# Swapping side chains on a nanobody against a SocA-like antitoxin protein

The surface this nanobody covers is built mostly from helices and loops. Exposed tryptophan and tyrosine rings lie beside a proline, with basic side chains and an aspartate nearby. It belongs to an antitoxin SocA-like Panacea domain-containing protein from Ponticaulis sp., and the sequence shown may be just one domain. Every structure and every shift in binding described here is a computational prediction, unchecked by experiment.

Target: MRVKVPHKPIHVANAFLWKANQDGVCDIDKLKIQKLIYCLHGWTLATSGEPVVGELYQAWPYGPVLDSIYYATKRFPHNHITHFFDEFDPVDESRKAFMVGADDKGFWEVFDRVWDRYKCFSGLQLSALTHADGTPWSITRAKNETYIPNELIRDHFVSLAGGVVGA

Starting nanobody: QVQLVESGGGLVQSGDSLRLSCTASGRTDDIFFAGWYRQAPGKRRELVADIYDKQPPRYADSVKGRFTISRDNTKDTVYLQMNSLKPEDTAVYYCNADPDDFDTDYWGKGTQVTVSS

Here is the predicted structure of the unmutated complex.
């Protein structure tokens, strides 16, 4: 089963926040949320060939970052994320939090594997894994480019699936 | 730790210019993001402009072409030049810095900008 449609990054972030609440994981901070989505994006590319999010990753000094998630987290006065990300719904003129629907079985299959693999890492540990030499981030930084191509991310995670552990 | 102090706010008329300054002190050698945010009464804090590492500055659509962000690393100071001010620009303006570790955002206490018609 493959992911057919890219999701908004904040909907994916809300899926992780929801799962963290269910599992009693209370250390989701700004850095960890960025890296969890990155890992999901990479494994989705590797397993289905399609991106889980429609926004391209940027090669920031601290690793791969979604710009939309960075700015969404600025509303929080500290590094921990304490609320779902909301957005304006013009239909009823209110702010609502959305996440990926339960019926997207392809999304949740990869999501559950990613969550189980990475939920116990800190944001700093995940950042260290995505900073390593030979990662899509390091290659993009070496070229002095802003955006990390999805193809580069896909190839990296495909190589992890055929070999020894990494992210 | 990093401490941020904003200055340069005030009361001006529509069409005027102001220059905001944000001076950082403490451990400032690894600051690679600096930005200006604003909050009007009853509204959420919103991005105005930021400087990201070596990339071109970015601006909110509402200020593009009118505002310019710049940085003087010798003074650990970030500036916001605000031209052609409108009443809609009335807000408290906050300086924000992101050090390398992402563990702590630093925010100034804010400076009031009021634009009368």
């Amino acid at each position: 089963m493959r992911v057919k449609v890219p999701h908004k990054p904040i909907h994916v972030a809300n899926a992780f926040l929801w799962k963290a609440n269910q599992d009693g994981v209370c250390d989701i901070d700004k850095l960890k949320i960025q890296k969890l989505i990155y890992c999901l994006h990479g494994w989705t590319l590797a397993t289905s060939g399609e991106p889980v999010v429609g926004e391209l990753y940027q090669a920031w000094p601290y690793g791969p970052v979604l710009d939309s998630i960075y700015y969404a987290t600025k509303r929080f006065p500290h590094n921990h994320i304490t609320h779902f990300f909301d957005e304006f719904d013009p239909v009823d003129e209110s702010r609502k939090a959305f996440m990926v629907g339960a019926d997207d079985k392809g999304f949740w299959e990869v999501f559950d594997r990613v969550w189980d693999r990475y939920k116990c890492f800190s944001g700093l540990q995940l950042s260290a894994l995505t900073h390593a030499d030979g990662t899509p981030w390091s290659i993009t930084r070496a070229k002095n480019e802003t955006y990390i191509p999805n193809e580069l991310i896909r190839d990296h995670f495909v190589s992890l699936a055929g070999g020894v552990v990494g992210a | 730790q990093v401490q941020l102090v904003e200055s340069g706010g005030g009361l001006v008329q529509s069409g005027d210019s102001l220059r905001l300054s944000c001076t950082a002190s403490g451990r400032t050698d690894d600051i690679f993001f600096a930005g200006w945010y604003r909050q009007a009464p009853g509204k959420r804090r919103e991005l105005v402009a930021d400087i990201y590492d070596k990339q071109p500055p970015r601006y909110a659509d509402s200020v593009k072409g009118r505002f310019t962000i710049s940085r003087d690393n010798t003074k650990d100071t970030v500036y916001l030049q605000m031209n052609s001010l409108k009443p809609e620009d009335t807000a408290v303006y906050y300086c924000n810095a992101d050090p390398d570790d992402f563990d702590t955002d630093y925010w100034g206490k804010g400076t009031q900008v009021t634009v009368s018609s």

Residues are numbered sequentially along each chain, without an antibody numbering scheme. Each variant is made from and compared with the parent, the best design up to that point. Swaps are always in the nanobody, whose binding loops are CDR1, CDR2 and CDR3.

## 1. F32I/D100I/D101F

Phe32 in CDR1 rests against the target's Pro61 and Tyr62. In CDR3, Asp100 and Asp101 hydrogen-bond to Tyr62 through their backbones, and Asp100 also leans on it.

The variant ranks lower, and its position on the target is uncertain. Changing so much around Tyr62 may disturb the local fit, but no single swap can be blamed.

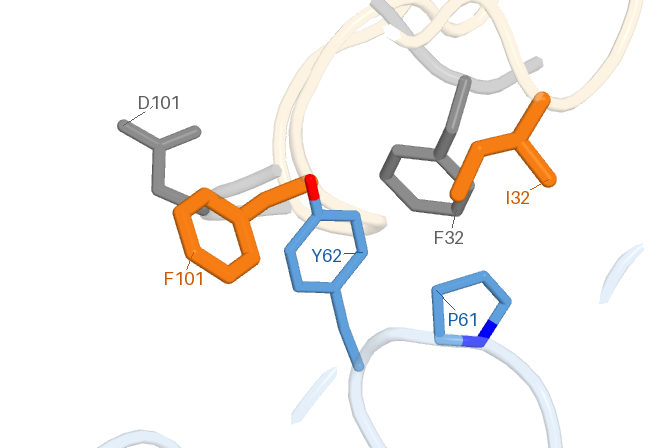
F32I and D101F near the target's Pro61 and Tyr62, with old side chains in gray, new ones in orange and target residues in blue. Dashes in these pictures mark polar contacts in a single prediction; the discussion ignores those that don't recur across predictions.

## 2. F102G

The ring of Phe102 in CDR3 nestles among the target's Trp60, Tyr62 and Tyr70, while its backbone hydrogen-bonds to Asn79.

This swap is predicted to be severely damaging, and no reliable binding mode emerges. Glycine removes the ring and loosens the backbone, which this version of the loop apparently cannot afford.

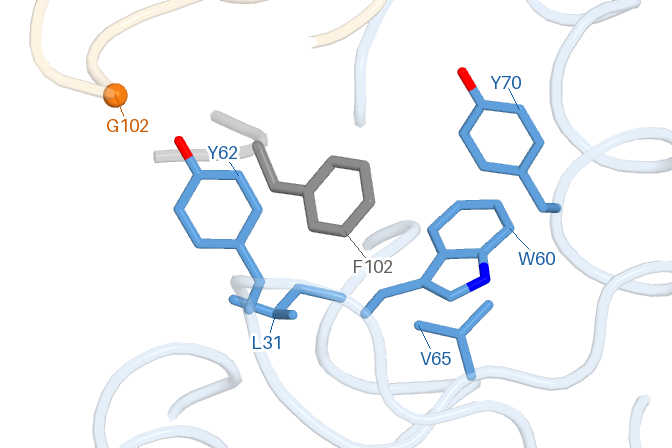
F102G laid onto the parent's pose, with the target's Trp60, Tyr62 and Tyr70.

## 3. F102Y

The same Phe102, amid the target's aromatic rings, now gains a hydroxyl group.

The change is predicted to be tolerated, and the parent stays. Tyr102 contacts the target's Leu31 and Tyr62. Keeping a ring seems sufficient here, even with a different set of neighbors.

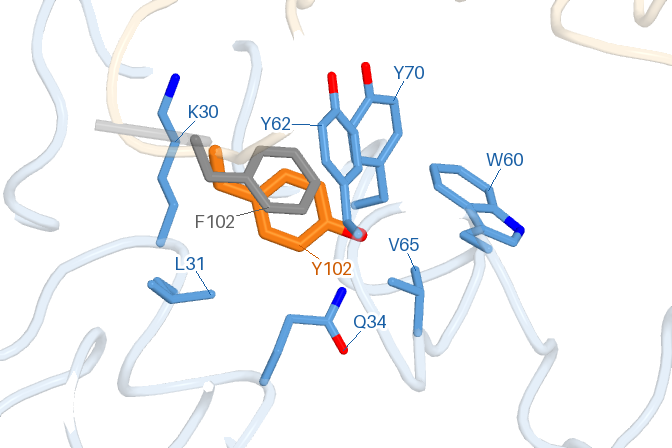
F102Y among the target's Leu31, Trp60, Tyr62 and Tyr70.

## 4. F33N

Phe33 in CDR1 lies against the target's Trp60. Asparagine is smaller and polar.

The variant ranks about level with the parent. Asn33 makes no lasting target contact, while the nanobody's Asp50 settles against the target's Tyr71. The phenyl ring was probably contributing little.

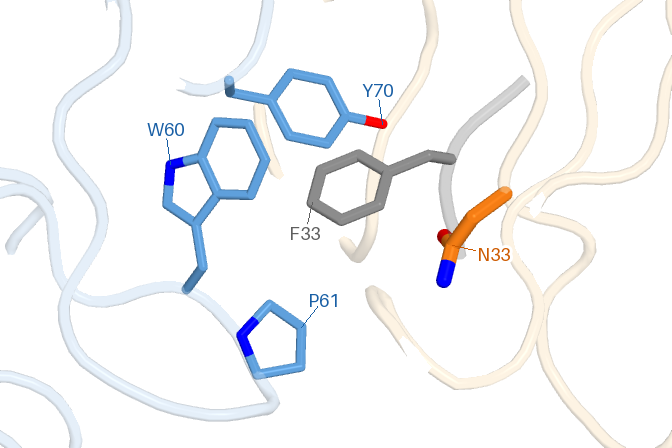
F33N beside the target's Trp60, Pro61 and Tyr70.

## 5. R58G

Arg58 in CDR2 forms a salt bridge with the target's Asp67, and both hydrogen-bonds to and lies along Tyr71.

With glycine here the design ranks lower and cannot be placed with confidence. Losing both the positive charge and the long side chain is the likely cause.

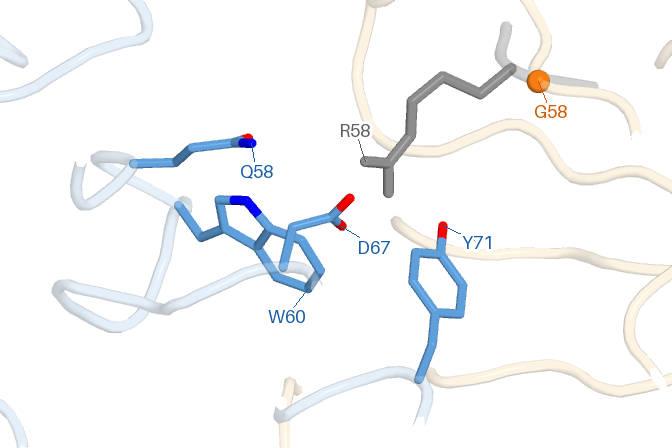
R58G near the target's Asp67 and Tyr71.

## 6. F33I

Phe33, the CDR1 contact with the target's Trp60, becomes a branched aliphatic residue.

This is predicted to be strongly advantageous, and the variant becomes the parent. Ile33 touches both Trp60 and Tyr70, and neighboring Phe32 now reaches Trp60 too. Some contacts disappear, including the salt bridge from the nanobody's Asp53 to the target's Arg141. A compact hydrophobic group may fit these rings better than either bulky phenylalanine or polar asparagine.

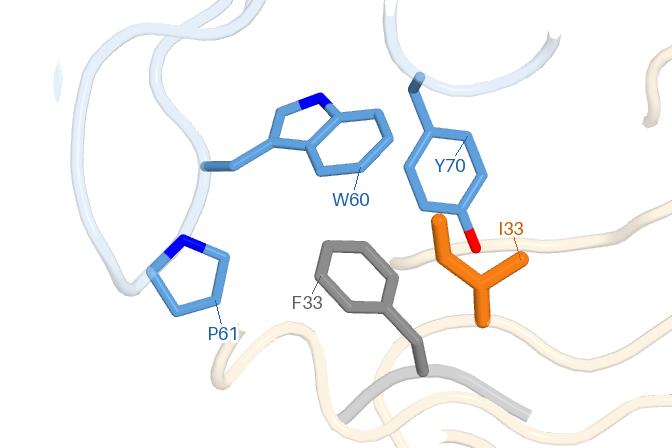
F33I with the target's Trp60, Pro61 and Tyr70.

## 7. R58K

Arg58, which pairs with the target's Asp67 and engages Tyr71, is exchanged for another long, positive residue.

The ranking hardly moves, so the parent is unchanged. Lys58 keeps the salt bridge and still lies along Tyr71, but makes no hydrogen bond to it. Together with R58G, this suggests that charge and reach matter more than that bond.

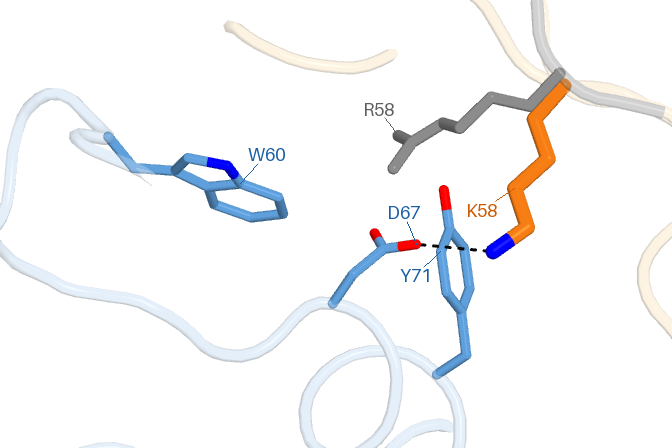
R58K next to the target's Asp67 and Tyr71.

## 8. F102G/D103I/D105E

All three swaps fall in CDR3. In the current parent, Phe102 sits against the target's Lys30, Leu31 and Tyr62, Asp103 has no consistent partner, and Asp105 forms a salt bridge with Lys74.

The combination ranks higher and is carried forward. Gly102 only grazes the target, but Ile103 now meets Leu31. Glu105 pairs with Lys30, lies along Lys74 and hydrogen-bonds to the backbone of Arg75, and the nanobody's Trp107 also reaches Lys74.

F102G alone was very damaging in the starting design, so context matters. Ile103 may take over the ring's hydrophobic role while the longer acid reaches further, though their contributions cannot be separated.

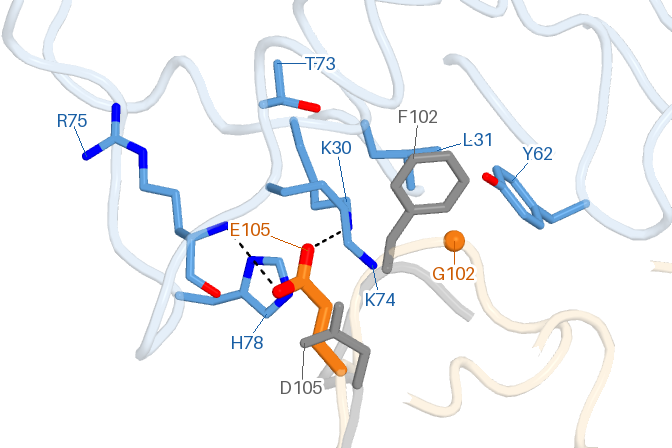
F102G and D105E with the target's Lys30, Leu31, Tyr62, Lys74 and Arg75.

## 9. D98W/T104Y/E105M

In CDR3, Asp98 hydrogen-bonds to the target's Tyr70 and pairs with Lys74, Thr104 brushes His78, and Glu105 engages Lys30, Lys74 and the Arg75 backbone.

The variant ranks far lower, with no dependable placement. Removing both acids from beside the target's lysines is a plausible cause, although the added bulk could also interfere.

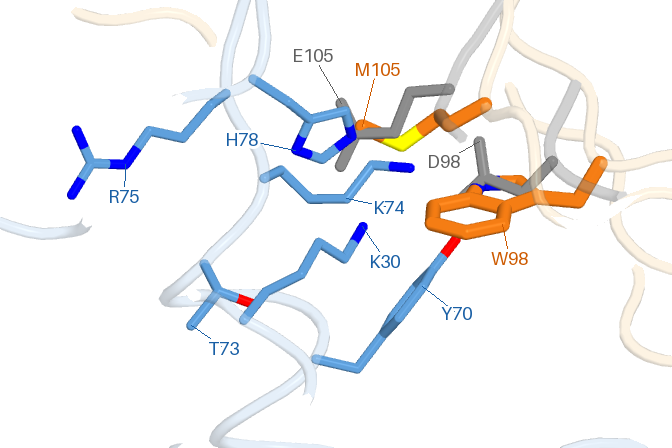
E105M and D98W laid onto the parent's pose, near the target's Lys30, Tyr70 and Lys74.

## 10. G102M

Gly102 makes only glancing contact with the target's Lys30, Leu31 and Tyr62.

Methionine here is predicted to be damaging. It reaches Leu31, Gln34, Tyr62 and Val65, yet the nanobody's Glu105 no longer lies along the target's Lys74. The remodeled loop may depend on glycine's flexibility, or filling this space may displace other residues. More contact at one position need not improve the whole.

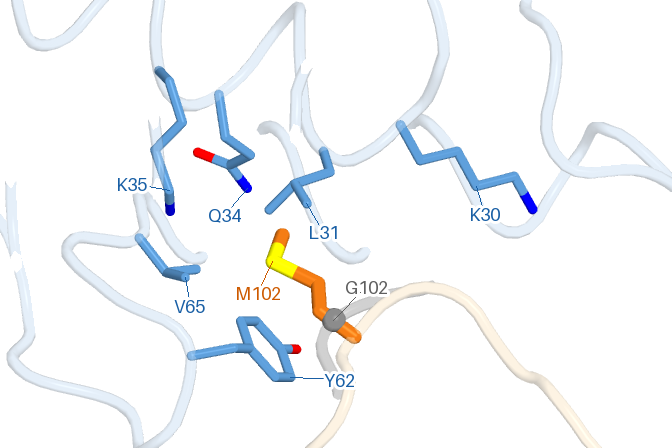
G102M among the target's Leu31, Gln34, Tyr62 and Val65.

## 11. Y52R/R58K/I103L

In CDR2, Tyr52 hydrogen-bonds to the target's Gln58, and Arg58 engages Asp67 and Tyr71. In CDR3, Ile103 touches the target's Leu31.

These swaps are predicted to be advantageous together, and all pass into the new parent. Arg52 lies against Trp60, pairs with Asp67 and hydrogen-bonds to Tyr71. Lys58 also pairs with Asp67, while Leu103 shifts to the target's Leu124. Elsewhere, the nanobody's Ile33 contacts Trp60 and its Lys54 hydrogen-bonds to Asn144.

Arginine suits a site that offers an acid between aromatic rings. Since R58K alone was neutral earlier, the gain may come from position 52 or 103, but neither is isolated.

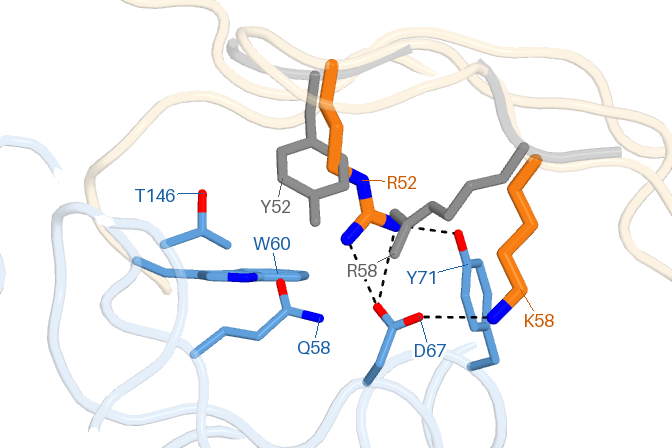
Y52R and R58K with the target's Gln58, Trp60, Asp67 and Tyr71.

## 12. I33L/N96Y/E105D

Ile33 touches the target's Trp60 and Tyr70. In CDR3, Asn96 hydrogen-bonds to Lys74, and Glu105 pairs with Lys30 and Lys74 while lying along the latter.

The design falls far lower in rank, although much looks unchanged. Leu33 touches the same rings and Asp105 keeps the salt bridges. Tyr96 presses on Lys74 without the hydrogen bond, and the shorter acid no longer lies along it. A poorer fit around Lys74 is possible, but the contacts do not account for so large a drop.

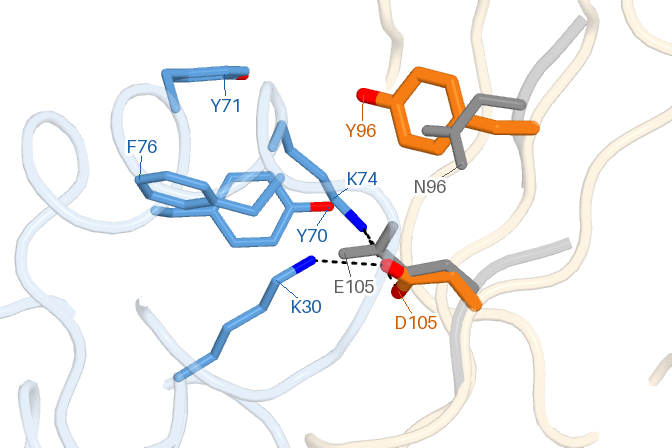
E105D and N96Y around the target's Lys30 and Lys74.

## 13. R52T/K54G/Q55G

These swaps shorten side chains in CDR2. Arg52 engages the target's Trp60, Asp67 and Tyr71, Lys54 hydrogen-bonds to Asn144, and Gln55 hydrogen-bonds to Gln58 and touches Thr146.

The result ranks lower. None of the replacements holds a target contact, and the nanobody's Ile33 loses Trp60. The loop probably needs long side chains to reach this surface, though which matters most is unresolved.

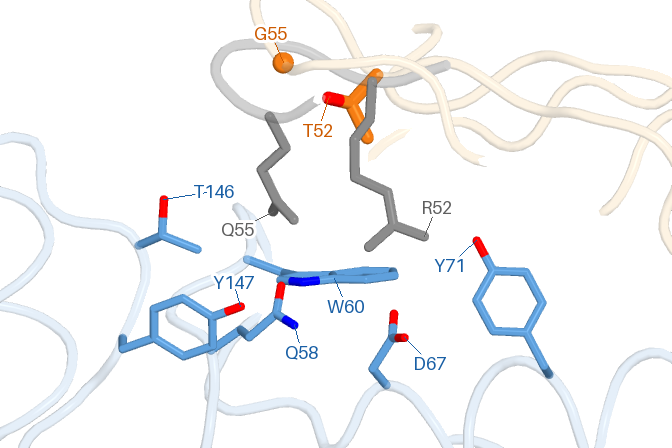
R52T and Q55G near the target's Gln58, Trp60, Asp67, Tyr71 and Thr146.

## 14. R52Y/D100N/L103R

Arg52 spans the target's Trp60, Asp67 and Tyr71, Asp100 rests on Pro61, and Leu103 meets Leu124.

This set is predicted to be damaging. Tyr52 touches Trp60 and hydrogen-bonds to Gln58, but cannot form a salt bridge with Asp67. Asn100 moves to Trp60, and Arg103 only skims Asn79 and Leu124. The lost charge pair and the lost hydrophobic contact could both contribute.

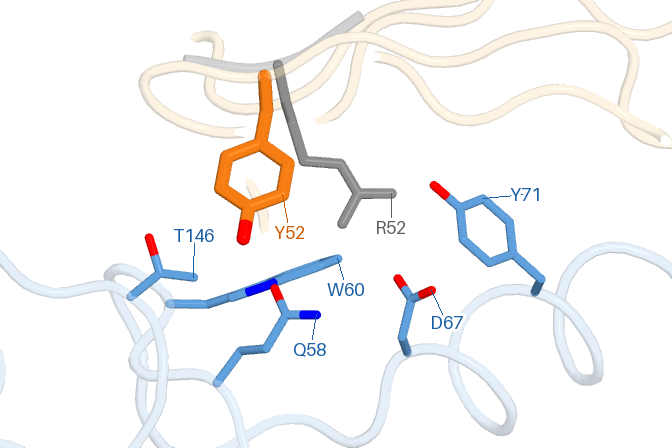
R52Y with the target's Gln58, Trp60, Asp67 and Tyr71.

## 15. F32Y/K54Y/D100M

Phe32 lies on the target's Trp60 and Pro61, Lys54 contacts and hydrogen-bonds to Asn144, and Asp100 touches Pro61.

The variant ranks much lower. Tyr32 retains the old contacts, and Met100 adds Tyr62, including a hydrogen bond between backbones. However, Tyr54 finds no stable partner, the nanobody's Gln55 loses the target's Gln58 and Thr146, and Glu105 stops lying along Lys74. Detachment of this part of CDR2 may explain some of the decline.

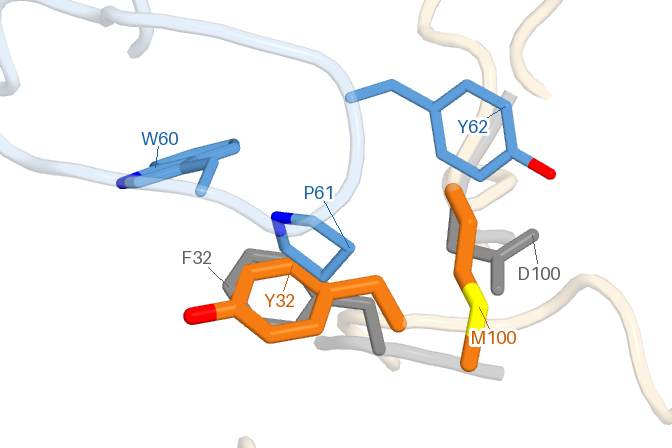
F32Y and D100M beside the target's Trp60, Pro61 and Tyr62.

## 16. D50G

Asp50 in CDR2 sits against the target's Tyr71 and hydrogen-bonds to it.

Removing its side chain is predicted to be tolerated, and the parent is kept. Gly50 scarcely reaches Tyr71, and Arg52 shifts its hydrogen bond from Tyr71 to the target's Gln58. The nanobody's Arg45 gains a bond to the Lys74 backbone. Such adjustments may make the aspartate dispensable.

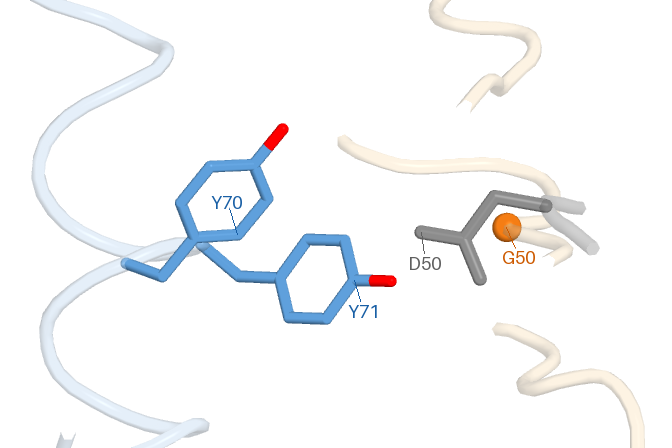
D50G near the target's Tyr70 and Tyr71.

## 17. D50L

The same Asp50, hydrogen-bonded to the target's Tyr71, becomes hydrophobic.

This variant ranks lower. Leu50 makes only faint contact with Tyr70, and the nanobody's Arg52 comes away from Trp60. Because glycine was tolerated, the lost hydrogen bond is an unlikely explanation by itself. Leucine more probably crowds its neighbors.

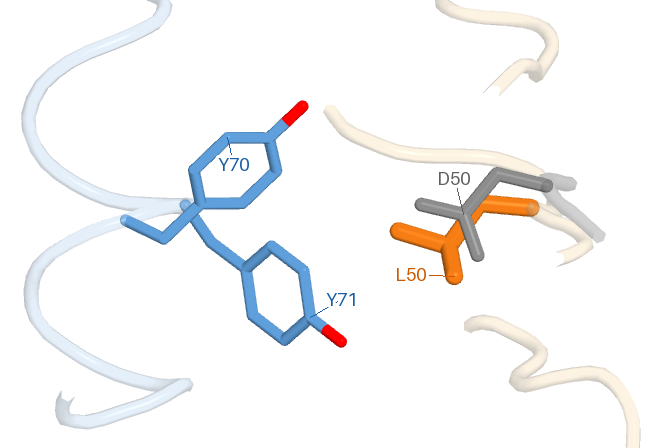
D50L near the target's Tyr70 and Tyr71.

## 18. R52Y/N96G/E105R

Arg52 engages the target's Trp60, Asp67 and Tyr71, Asn96 hydrogen-bonds to Lys74, and Glu105 pairs with Lys30 and Lys74.

The predicted damage is severe, and the complex has no well-defined arrangement. Arg105 would bring a positive charge toward the lysines, while the other swaps remove partners for Asp67 and Lys74. Any of these could contribute.

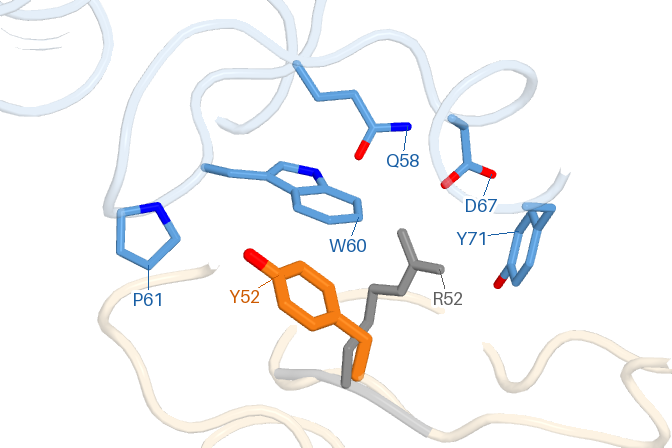
R52Y laid onto the parent's pose, with the target's Trp60, Asp67 and Tyr71.

## The final design

The best design is variant 11, which differs from the start by F33I/Y52R/R58K/F102G/D103L/D105E. It ranks far higher than the starting nanobody, and its interface is modeled with confidence.

Final nanobody: QVQLVESGGGLVQSGDSLRLSCTASGRTDDIFIAGWYRQAPGKRRELVADIRDKQPPKYADSVKGRFTISRDNTKDTVYLQMNSLKPEDTAVYYCNADPDDGLTEYWGKGTQVTVSS

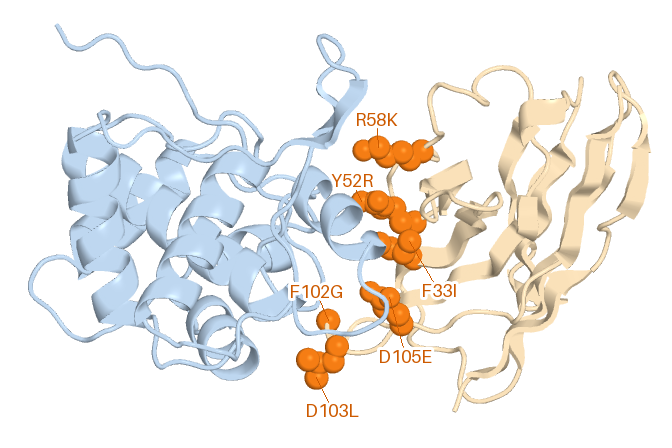
The final complex, with the target in pale blue, the nanobody in pale orange and side chains that differ from the start as orange spheres.

## What this target wants from a binder

At the target's Trp60, Pro61 and Tyr70, the predictions favor well-fitted hydrophobic side chains. Isoleucine at nanobody position 33 is the clearest single gain, with Phe32 alongside it.

At the target's Asp67 and Tyr71, they favor long, positive side chains: arginine or lysine at nanobody position 58 and, on evidence from combined swaps, arginine at 52. Nearby position 50 accepts aspartate or glycine, while the nanobody's Lys54 and Gln55 extend the interface to the target's Asn144, Gln58 and Thr146.

The target's Lys30 and Lys74 appear to want acidic and polar partners, supplied by Glu105, Asp98 and Asn96, although these were changed only in groups. In CDR3, glycine at 102 is favored only in the remodeled loop, with isoleucine or leucine at 103 and glutamate at 105.

The predictions argue against stripping the side chains that reach Asp67, removing or reversing the negative charge facing the lysines, and placing leucine at 50 or methionine at 102 in the remodeled loop. Added hydrophobic bulk seems useful only when it leaves the neighboring contacts in place.